Target, a DUF4160 domain-containing protein from Alphaproteobacteria: MNIQRPIRETPVEEEDFFDMSNLRPKHTGLPMVVWVSHRGRARHDAREKVCRTPGDRIDIDDMAVVGIRPTPTLIEGPLDAASLKLVQKWIVLNEATLIGYWDGELDTVEMLQRLQRI

Starting binder, a 124-residue nanobody: QVQLVESGGGLVQAGGSLRLSCAASGRTSSRFAMGWFRQAPGKEREFVAAISLSRGTTYYADSVKGRFTISRDNAKNTVYLQMNSLKPEDTAVYYCAAALGFHGIRNEDNVLYWGQGTQVTVSS

Predicted starting complex, target first:
């Protein structure tokens, strides 16, 4: 039996934005678009995707992934340190709302009404 | 870039039917949700219906449920809105919209691409 180095495990390649909503800089105070989600069919805990392209531009093939709890942690990168710090600050500020959205307790309109800007 | 072109608008009597089409071209993807908004004179633009291109799941505004049907033809990159039992209050410019999120498309701020609009007029 040959033992190979493990390839990075991606049990679900993220290809489906069905459960997600994009949040623009005007909603968040962040310098880039971020994506938040209902749980849907996910087997992982709540996380968000962060566009690496600044402003209102969206490149779905160029995003980082940051976990929401228990502390916001970079799961997939890269993401520059300054941007990561801003995203982490925003997640901490909004954790309850983001988890409420993840759990399906808030719809998109309700979530947007509760989100706080940095 | 994605371009959306609507067709099928026009004048129809109350109780009648129209079928709107929205053809997508450019860098299209089955990851998009597509849908329709409408704007009556002097009113804010409002959501009408959406479909997930990957899953085929649909969602309708309450005002059109049971009368309107959204469908897709992925081979033609086209989405349709079949509008039956039309009422004068359905009179509006209808806009095709595309977004990445199916749940998010209901908020127009999530829309990435808009069509030019097609007029639907329902006479009493």
């Amino acid at each position: 039996m040959n033992i190979q180095r493990p390839i990075r495990e991606t049990p679900v390649e993220e290809e489906d934005f069905f459960d997600m909503s994009n949040l623009r800089p005007k909603h968040t105070g962040l310098p880039m678009v971020v994506w938040v989600s209902h749980r849907g069919r996910a087997r992982h805990d709540a996380r968000e995707k962060v566009c690496r392209t600044p402003g209102d531009r969206i490149d779905i093939d160029d995003m980082a992934v940051v976990g929401i709890r228990p502390t916001p942690t970079l799961i997939e990168g890269p993401l520059d340190a300054a941007s990561l710090k801003l995203v982490q600050k925003w997640i901490v500020l909004n954790e309850a709302t983001l988890i409420g959205y993840w759990d399906g307790e808030l719809d998109t309109v309700e979530m947007l009404q509760r989100l706080q800007r940095i | 870039q994605v371009q959306l072109v609507e067709s099928g608008g026009g004048l129809v009597q109350a109780g009648g039917s129209l079928r709107l089409s929205c053809a997508a071209s450019g860098r299209t993807s089955s990851r998009f949700a597509m849908g329709w908004f409408r704007q009556a004179p002097g009113k804010e633009r409002e959501f009408v219906a959406a479909i997930s291109l990957s899953r085929g799941t649909t969602y309708y505004a309450d005002s059109v449920k049971g009368r309107f049907t959204i469908s897709r033809d992925n081979a033609k990159n086209t989405v349709y809105l079949q509008m039956n039992s039309l009422k004068p209050e359905d009179t509006a410019v209808y806009y095709c919209a595309a977004a990445l999120g199916f749940h998010g498309i209901r908020n127009e701020d999530n829309v990435l691409y808009w069509g030019q609009g097609t007029q639907v007029t329902v006479s009493s």

The site centered on an acidic and aromatic target loop, E15 to F18, together with strand residues N22 and W35, nearby R24 and K26, and a second loop bearing I58, I60 and D61. The binder approached it with all three CDRs. Numbering is sequential along each chain and follows no antibody scheme. All structures and effects were computed, and none was measured by experiment. Each mutant was built on, and compared with, the best design so far, called the incumbent.

Carrying L100I, the binder was predicted to be about as strong as the incumbent. In CDR3, leucine and isoleucine both rested against target F17, W35 and I60, so this hydrophobic patch apparently accepted either shape. L100 was retained.

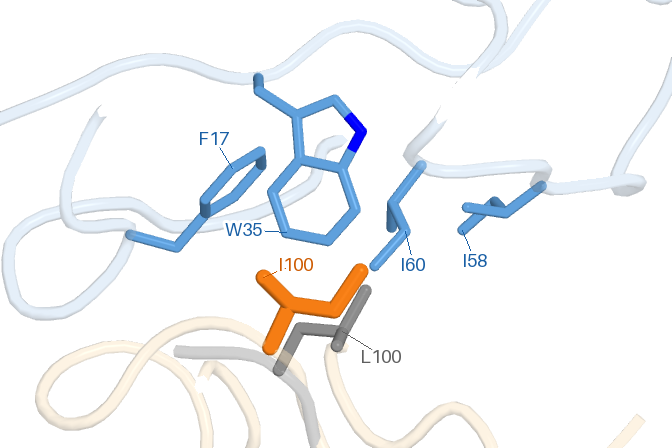
L100I beside target F17, W35, I58 and I60, with the old side chain gray, the new one orange and target residues blue. These views use one predicted model apiece and draw its polar contacts as dashes; only those that persist from model to model count as bonds in the text.

The swap N107Y was predicted to stabilize binding. The CDR3 asparagine had only grazed target L112, whereas tyrosine lay against the helical target residues T108 and V109. The larger ring probably covered surface that asparagine could not reach. This mutant became the incumbent.

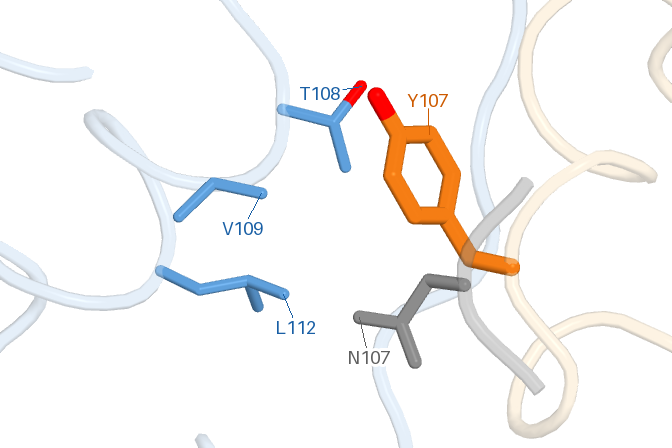
N107Y with target T108, V109 and L112.

Modeling suggested that, upon R55K, the binder lost much of its affinity. R55 in CDR2 had formed a salt bridge with target D16 and leaned on F18 and R41, despite sharing the latter's charge. The mutant could not be placed reliably and was discarded. Lysine keeps the charge, so arginine's flat, multiply hydrogen-bonding guanidinium group may have been what mattered.

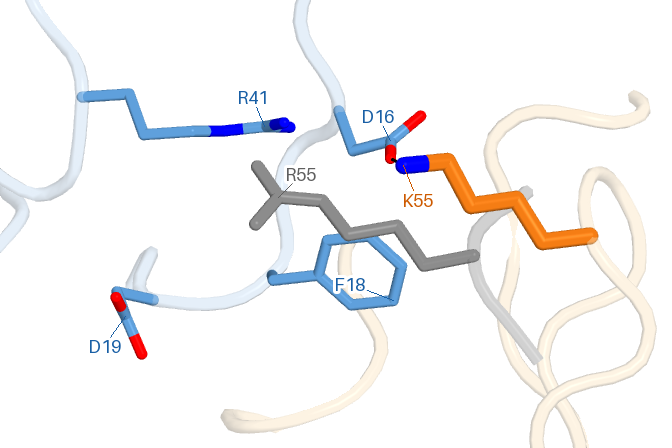
R55K with target D16, F18, D19 and R41.

The binder with S52T was expected to bind far less avidly than the incumbent. S52 in CDR2 had sat against target F18, and the mutant yielded no dependable model of the complex. Threonine's extra methyl group may have crowded that ring. Serine stayed.

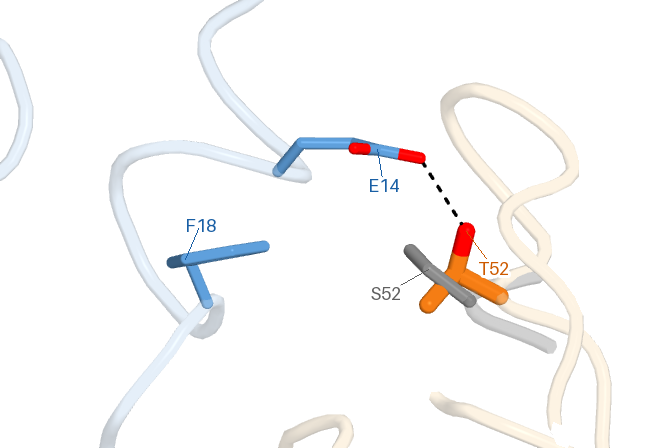
S52T with target E14 and F18.

The L112Q mutant was predicted to bind more tightly than the incumbent, and replaced it. Both CDR3 side chains touched target I58, and the differences lay elsewhere. Binder F32 and L100 reached I58, and L100 gained a backbone hydrogen bond to target W35. Meanwhile, binder R55 left target R41, H103 left F18, and F102 lost its backbone bond to F18. The benefit may have come from the loops settling differently.

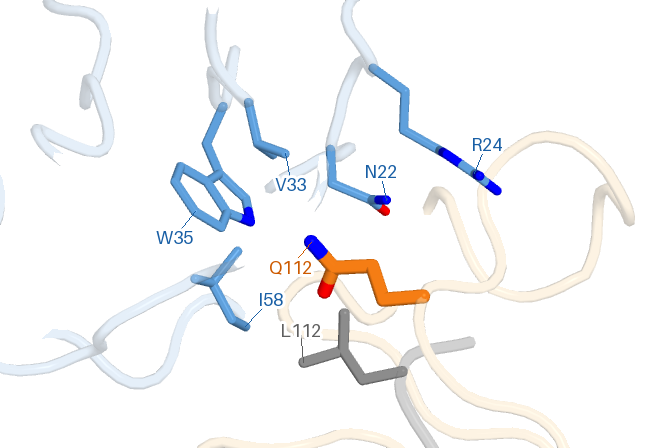
L112Q with target N22, R24, V33, W35 and I58.

Carrying H103R+Y107N+N110Q+Q112L, the binder was predicted to be far weaker, and no credible pose emerged. In the incumbent's CDR3, H103 had contacted target D19, M20 and H38, Y107 the T108 helix, N110 target N22, and Q112 target I58. Undoing both earlier gains plausibly contributed, but no swap could be singled out. The set was dropped.

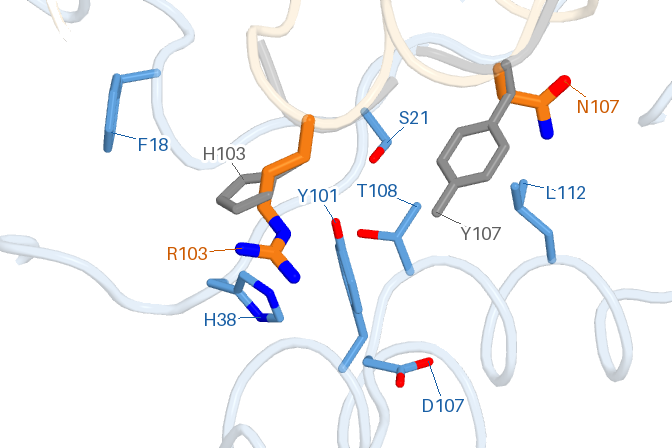
H103R and Y107N laid onto the earlier pose, with target F18, S21, H38, Y101, D107, T108 and L112.

The combination F32R+R55S+L100I+D109E was predicted to be strongly destabilizing for binding. Binder F32 in CDR1 had covered target I58 and I60 alongside L100, while R55 paired with target D16 and D19, and D109 with K26. The mutant's position on the target was unresolved. Placing a charge against hydrophobic residues and disturbing salt bridges could each have been costly, and none of the swaps was kept.

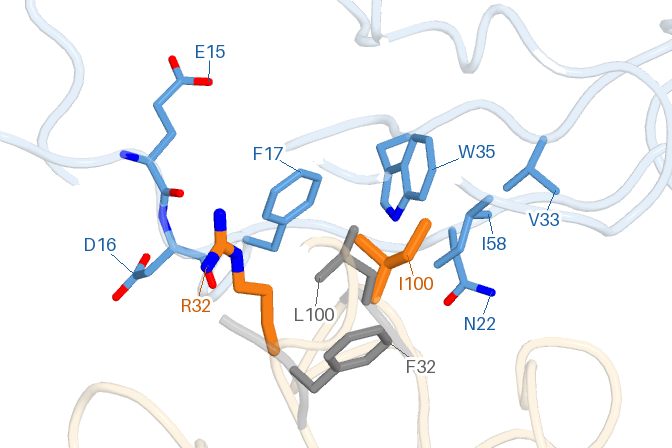
L100I and F32R laid onto the earlier pose, with target E15, D16, F17, N22, V33, W35 and I58.

Modeling suggested that N110Q alone cost the binder affinity. Glutamine kept the backbone bond to target N22 and added hydrogen bonds to S21 and the N22 backbone, while binder F102 and H103 made backbone bonds to F18. However, F32 and L100 lost target I58, and L100 lost its bond to W35. These losses, the very contacts gained with L112Q, may have outweighed the additions. The incumbent stood.

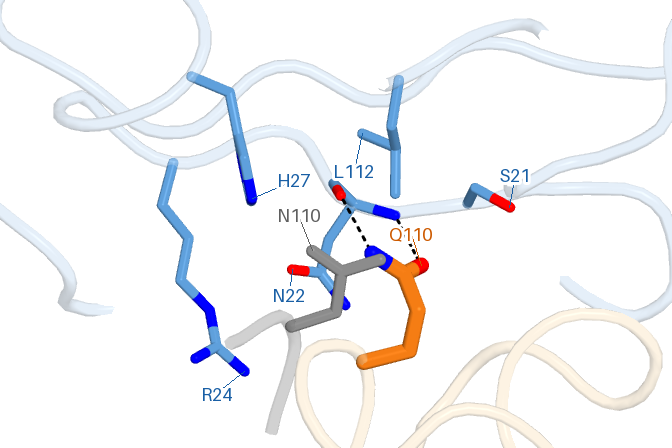
N110Q with target S21, N22, R24, H27 and L112.

The binder with D109E was expected to bind much less avidly and was rejected. This CDR3 position kept its backbone hydrogen bond to target R24 but lost the salt bridge to K26. With the charge unchanged, the longer side chain probably put the carboxylate in the wrong place.

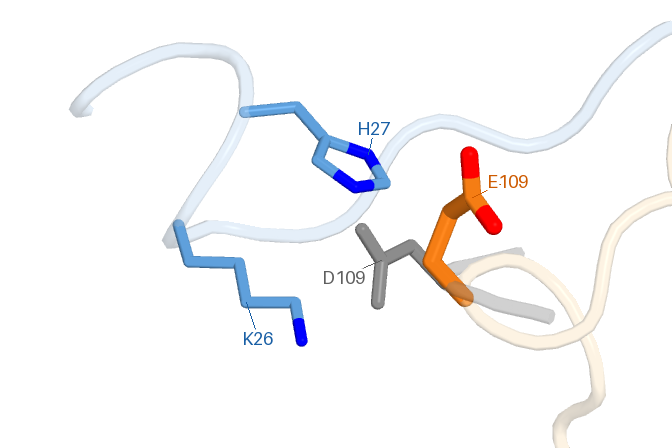
D109E with target K26 and H27.

The L100P+G101E+Y107F+Y113G mutant was predicted to bind far less tightly, and modeling gave it no trustworthy placement. In CDR3, L100 had bonded to target W35 through its backbone, G101 had skimmed F17, M20, N22 and W35, Y107 had lain on the T108 helix, and Y113 on I58. Proline lacks an amide hydrogen, glutamate needs more room than glycine, and glycine offers no ring for packing. Any of these could have contributed, and the set was discarded.

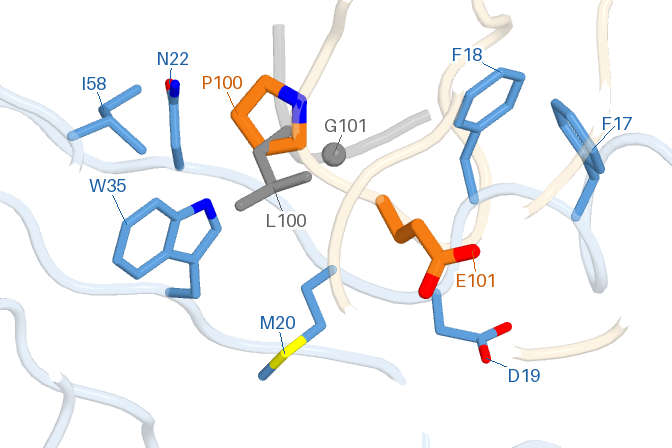
L100P and G101E with target F17, F18, D19, M20, N22, W35 and I58.

Carrying L100V+H103R+N110Q+Y113F, the binder was predicted to be stronger, and it became the incumbent. V100 gave up target I58 but held F17, W35 and I60. R103 kept the histidine's contacts and added a backbone bond to target F18. Q110 gained a bond to the N22 backbone and touched T108, while F113 stayed on I58.

Elsewhere, binder Q1 reached target I58 and D109 bonded to H27. Binder F32 left I58, and the salt bridges from binder R27 to D61 and from R55 to D19 disappeared. No single swap could be credited. N110Q had been unfavorable alone, so either its effect depended on its neighbors or the other swaps outweighed it.

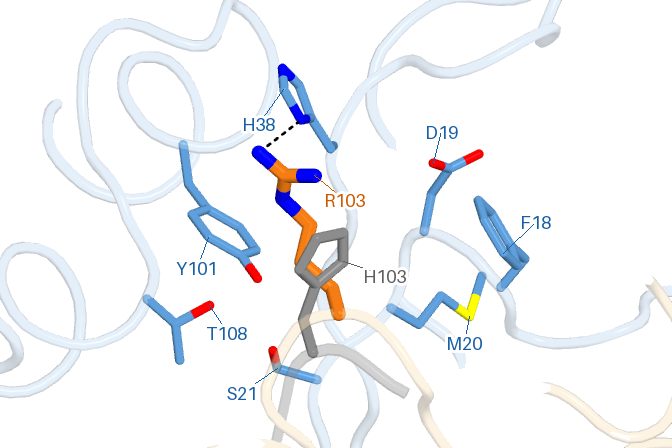
H103R with target F18, D19, M20, S21, H38, Y101 and T108.

The swap T57P was predicted to destabilize binding and was not adopted. Proline, like threonine, touched target F18 from CDR2. Binder R55 regained its salt bridge to target D19, but R31 lost its hydrogen bond to the E15 backbone. The rigid proline may have shifted the way the CDRs met this loop.

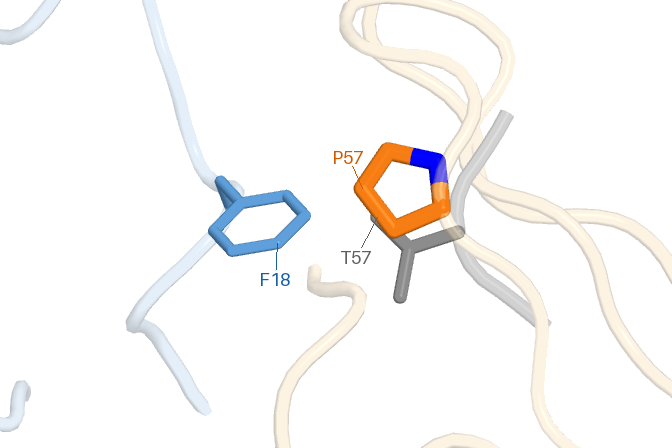
T57P with target F18.

Modeling suggested that, upon D109G, affinity fell sharply. The backbone bond to target R24 survived, but the salt bridge to K26 and the contacts with H27 did not. Binder R31 also lost its hold on target E15 and D16, and S54 no longer packed against D16. Together with D109E, this pointed to a need for both the charge and the length of aspartate, which was retained.

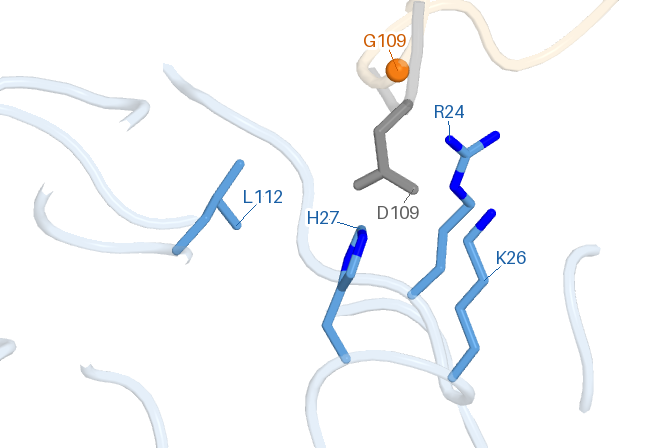
D109G with target R24, K26, H27 and L112.

The binder with V100I was expected to bind less avidly than the incumbent. Isoleucine made the same contacts with target F17, W35 and I60, and binder R27 even recovered its salt bridge to D61. The contacts therefore did not explain the decline. Valine was kept.

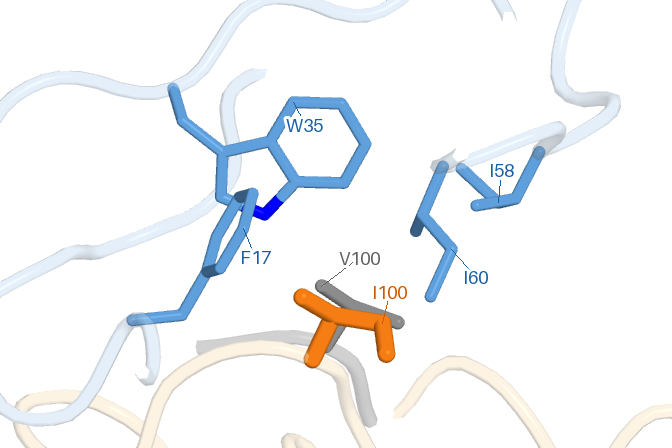
V100I with target F17, W35, I58 and I60.

The S29V+S54A+T57I+G104R mutant was predicted to bind much less tightly, with no well-defined complex. Binder S29 in CDR1 had brushed target I60. In CDR2, S54 had hydrogen-bonded to D16 and T57 had touched F18, while G104 in CDR3 lay close to M20, S21 and T108. Losing the S54 hydroxyl or forcing arginine into the glycine's space might have been responsible. The incumbent was unchanged.

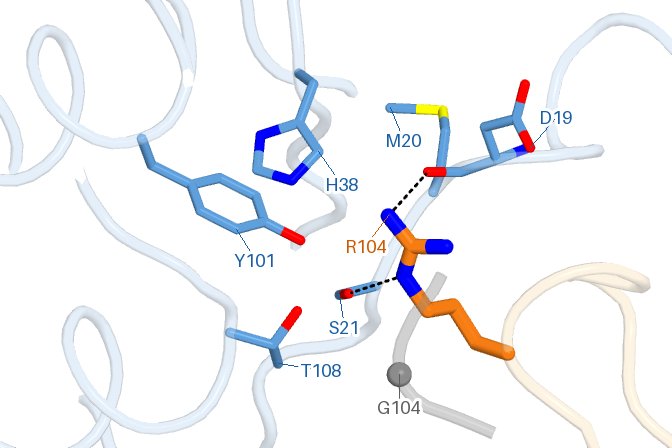
G104R with target D19, M20, S21, H38, Y101 and T108.

Carrying F102S, the binder was predicted to be far weaker. Serine preserved the CDR3 backbone bonds to target F17 and M20 but lost the packing on F18. Binder Y59 picked up F18 and Q110 touched S21, while R31 lost contacts with target E15, D16 and D61. Backbone pairing was apparently insufficient without the aromatic ring, and phenylalanine stayed.

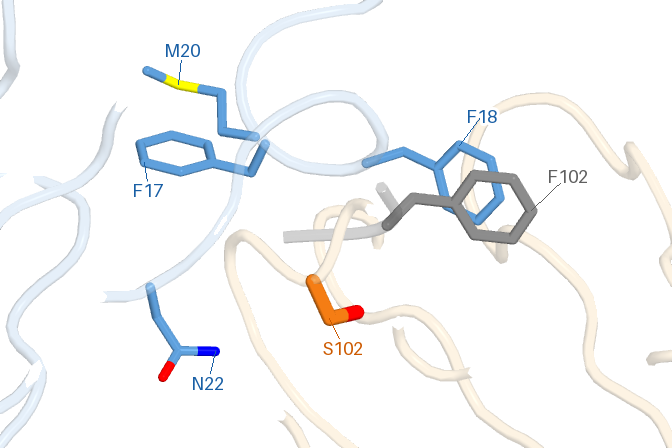
F102S with target F17, F18, M20 and N22.

The best design overall was L100V+H103R+N107Y+N110Q+L112Q+Y113F, with every retained swap in CDR3. It was predicted to bind far better than the starting binder, although its modeled interface was only moderately certain.

Final binder: QVQLVESGGGLVQAGGSLRLSCAASGRTSSRFAMGWFRQAPGKEREFVAAISLSRGTTYYADSVKGRFTISRDNAKNTVYLQMNSLKPEDTAVYYCAAAVGFRGIRYEDQVQFWGQGTQVTVSS

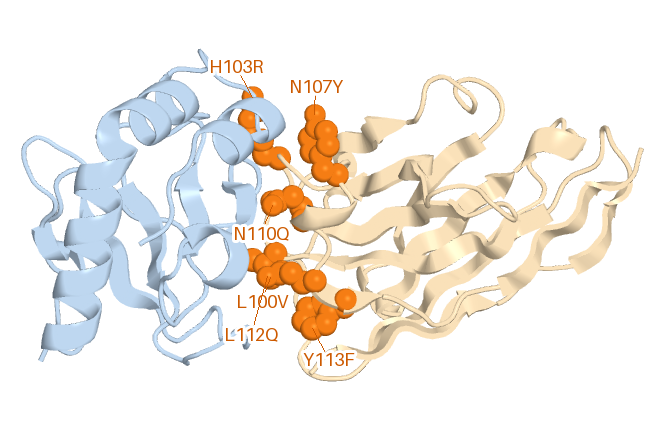
The whole final complex, with the target pale blue, the binder pale orange and side chains that differ from the start as orange spheres.

For this target, the predictions favored a binder that surrounds target F18 with an aromatic F102, a small S52 and T57, while its backbone at 102 and 103 pairs with the target's F17 to M20 stretch. They favored arginine at 55 opposite target D16 and aspartate at 109 opposite K26 and H27, with R31 and S54 also engaging the acidic loop. Tyrosine at 107 suited the T108 and V109 helix, and glutamine at 112 suited the surface by I58. At 100, a hydrophobic residue met target F17, W35 and I60, with valine preferred to isoleucine in the final background. R103, Q110 and F113 were supported only as a group with V100. The predictions argued against extra bulk at 52, proline at 57, removing the ring at 102 or the acid at 109, and even charge-preserving swaps at 55 and 109.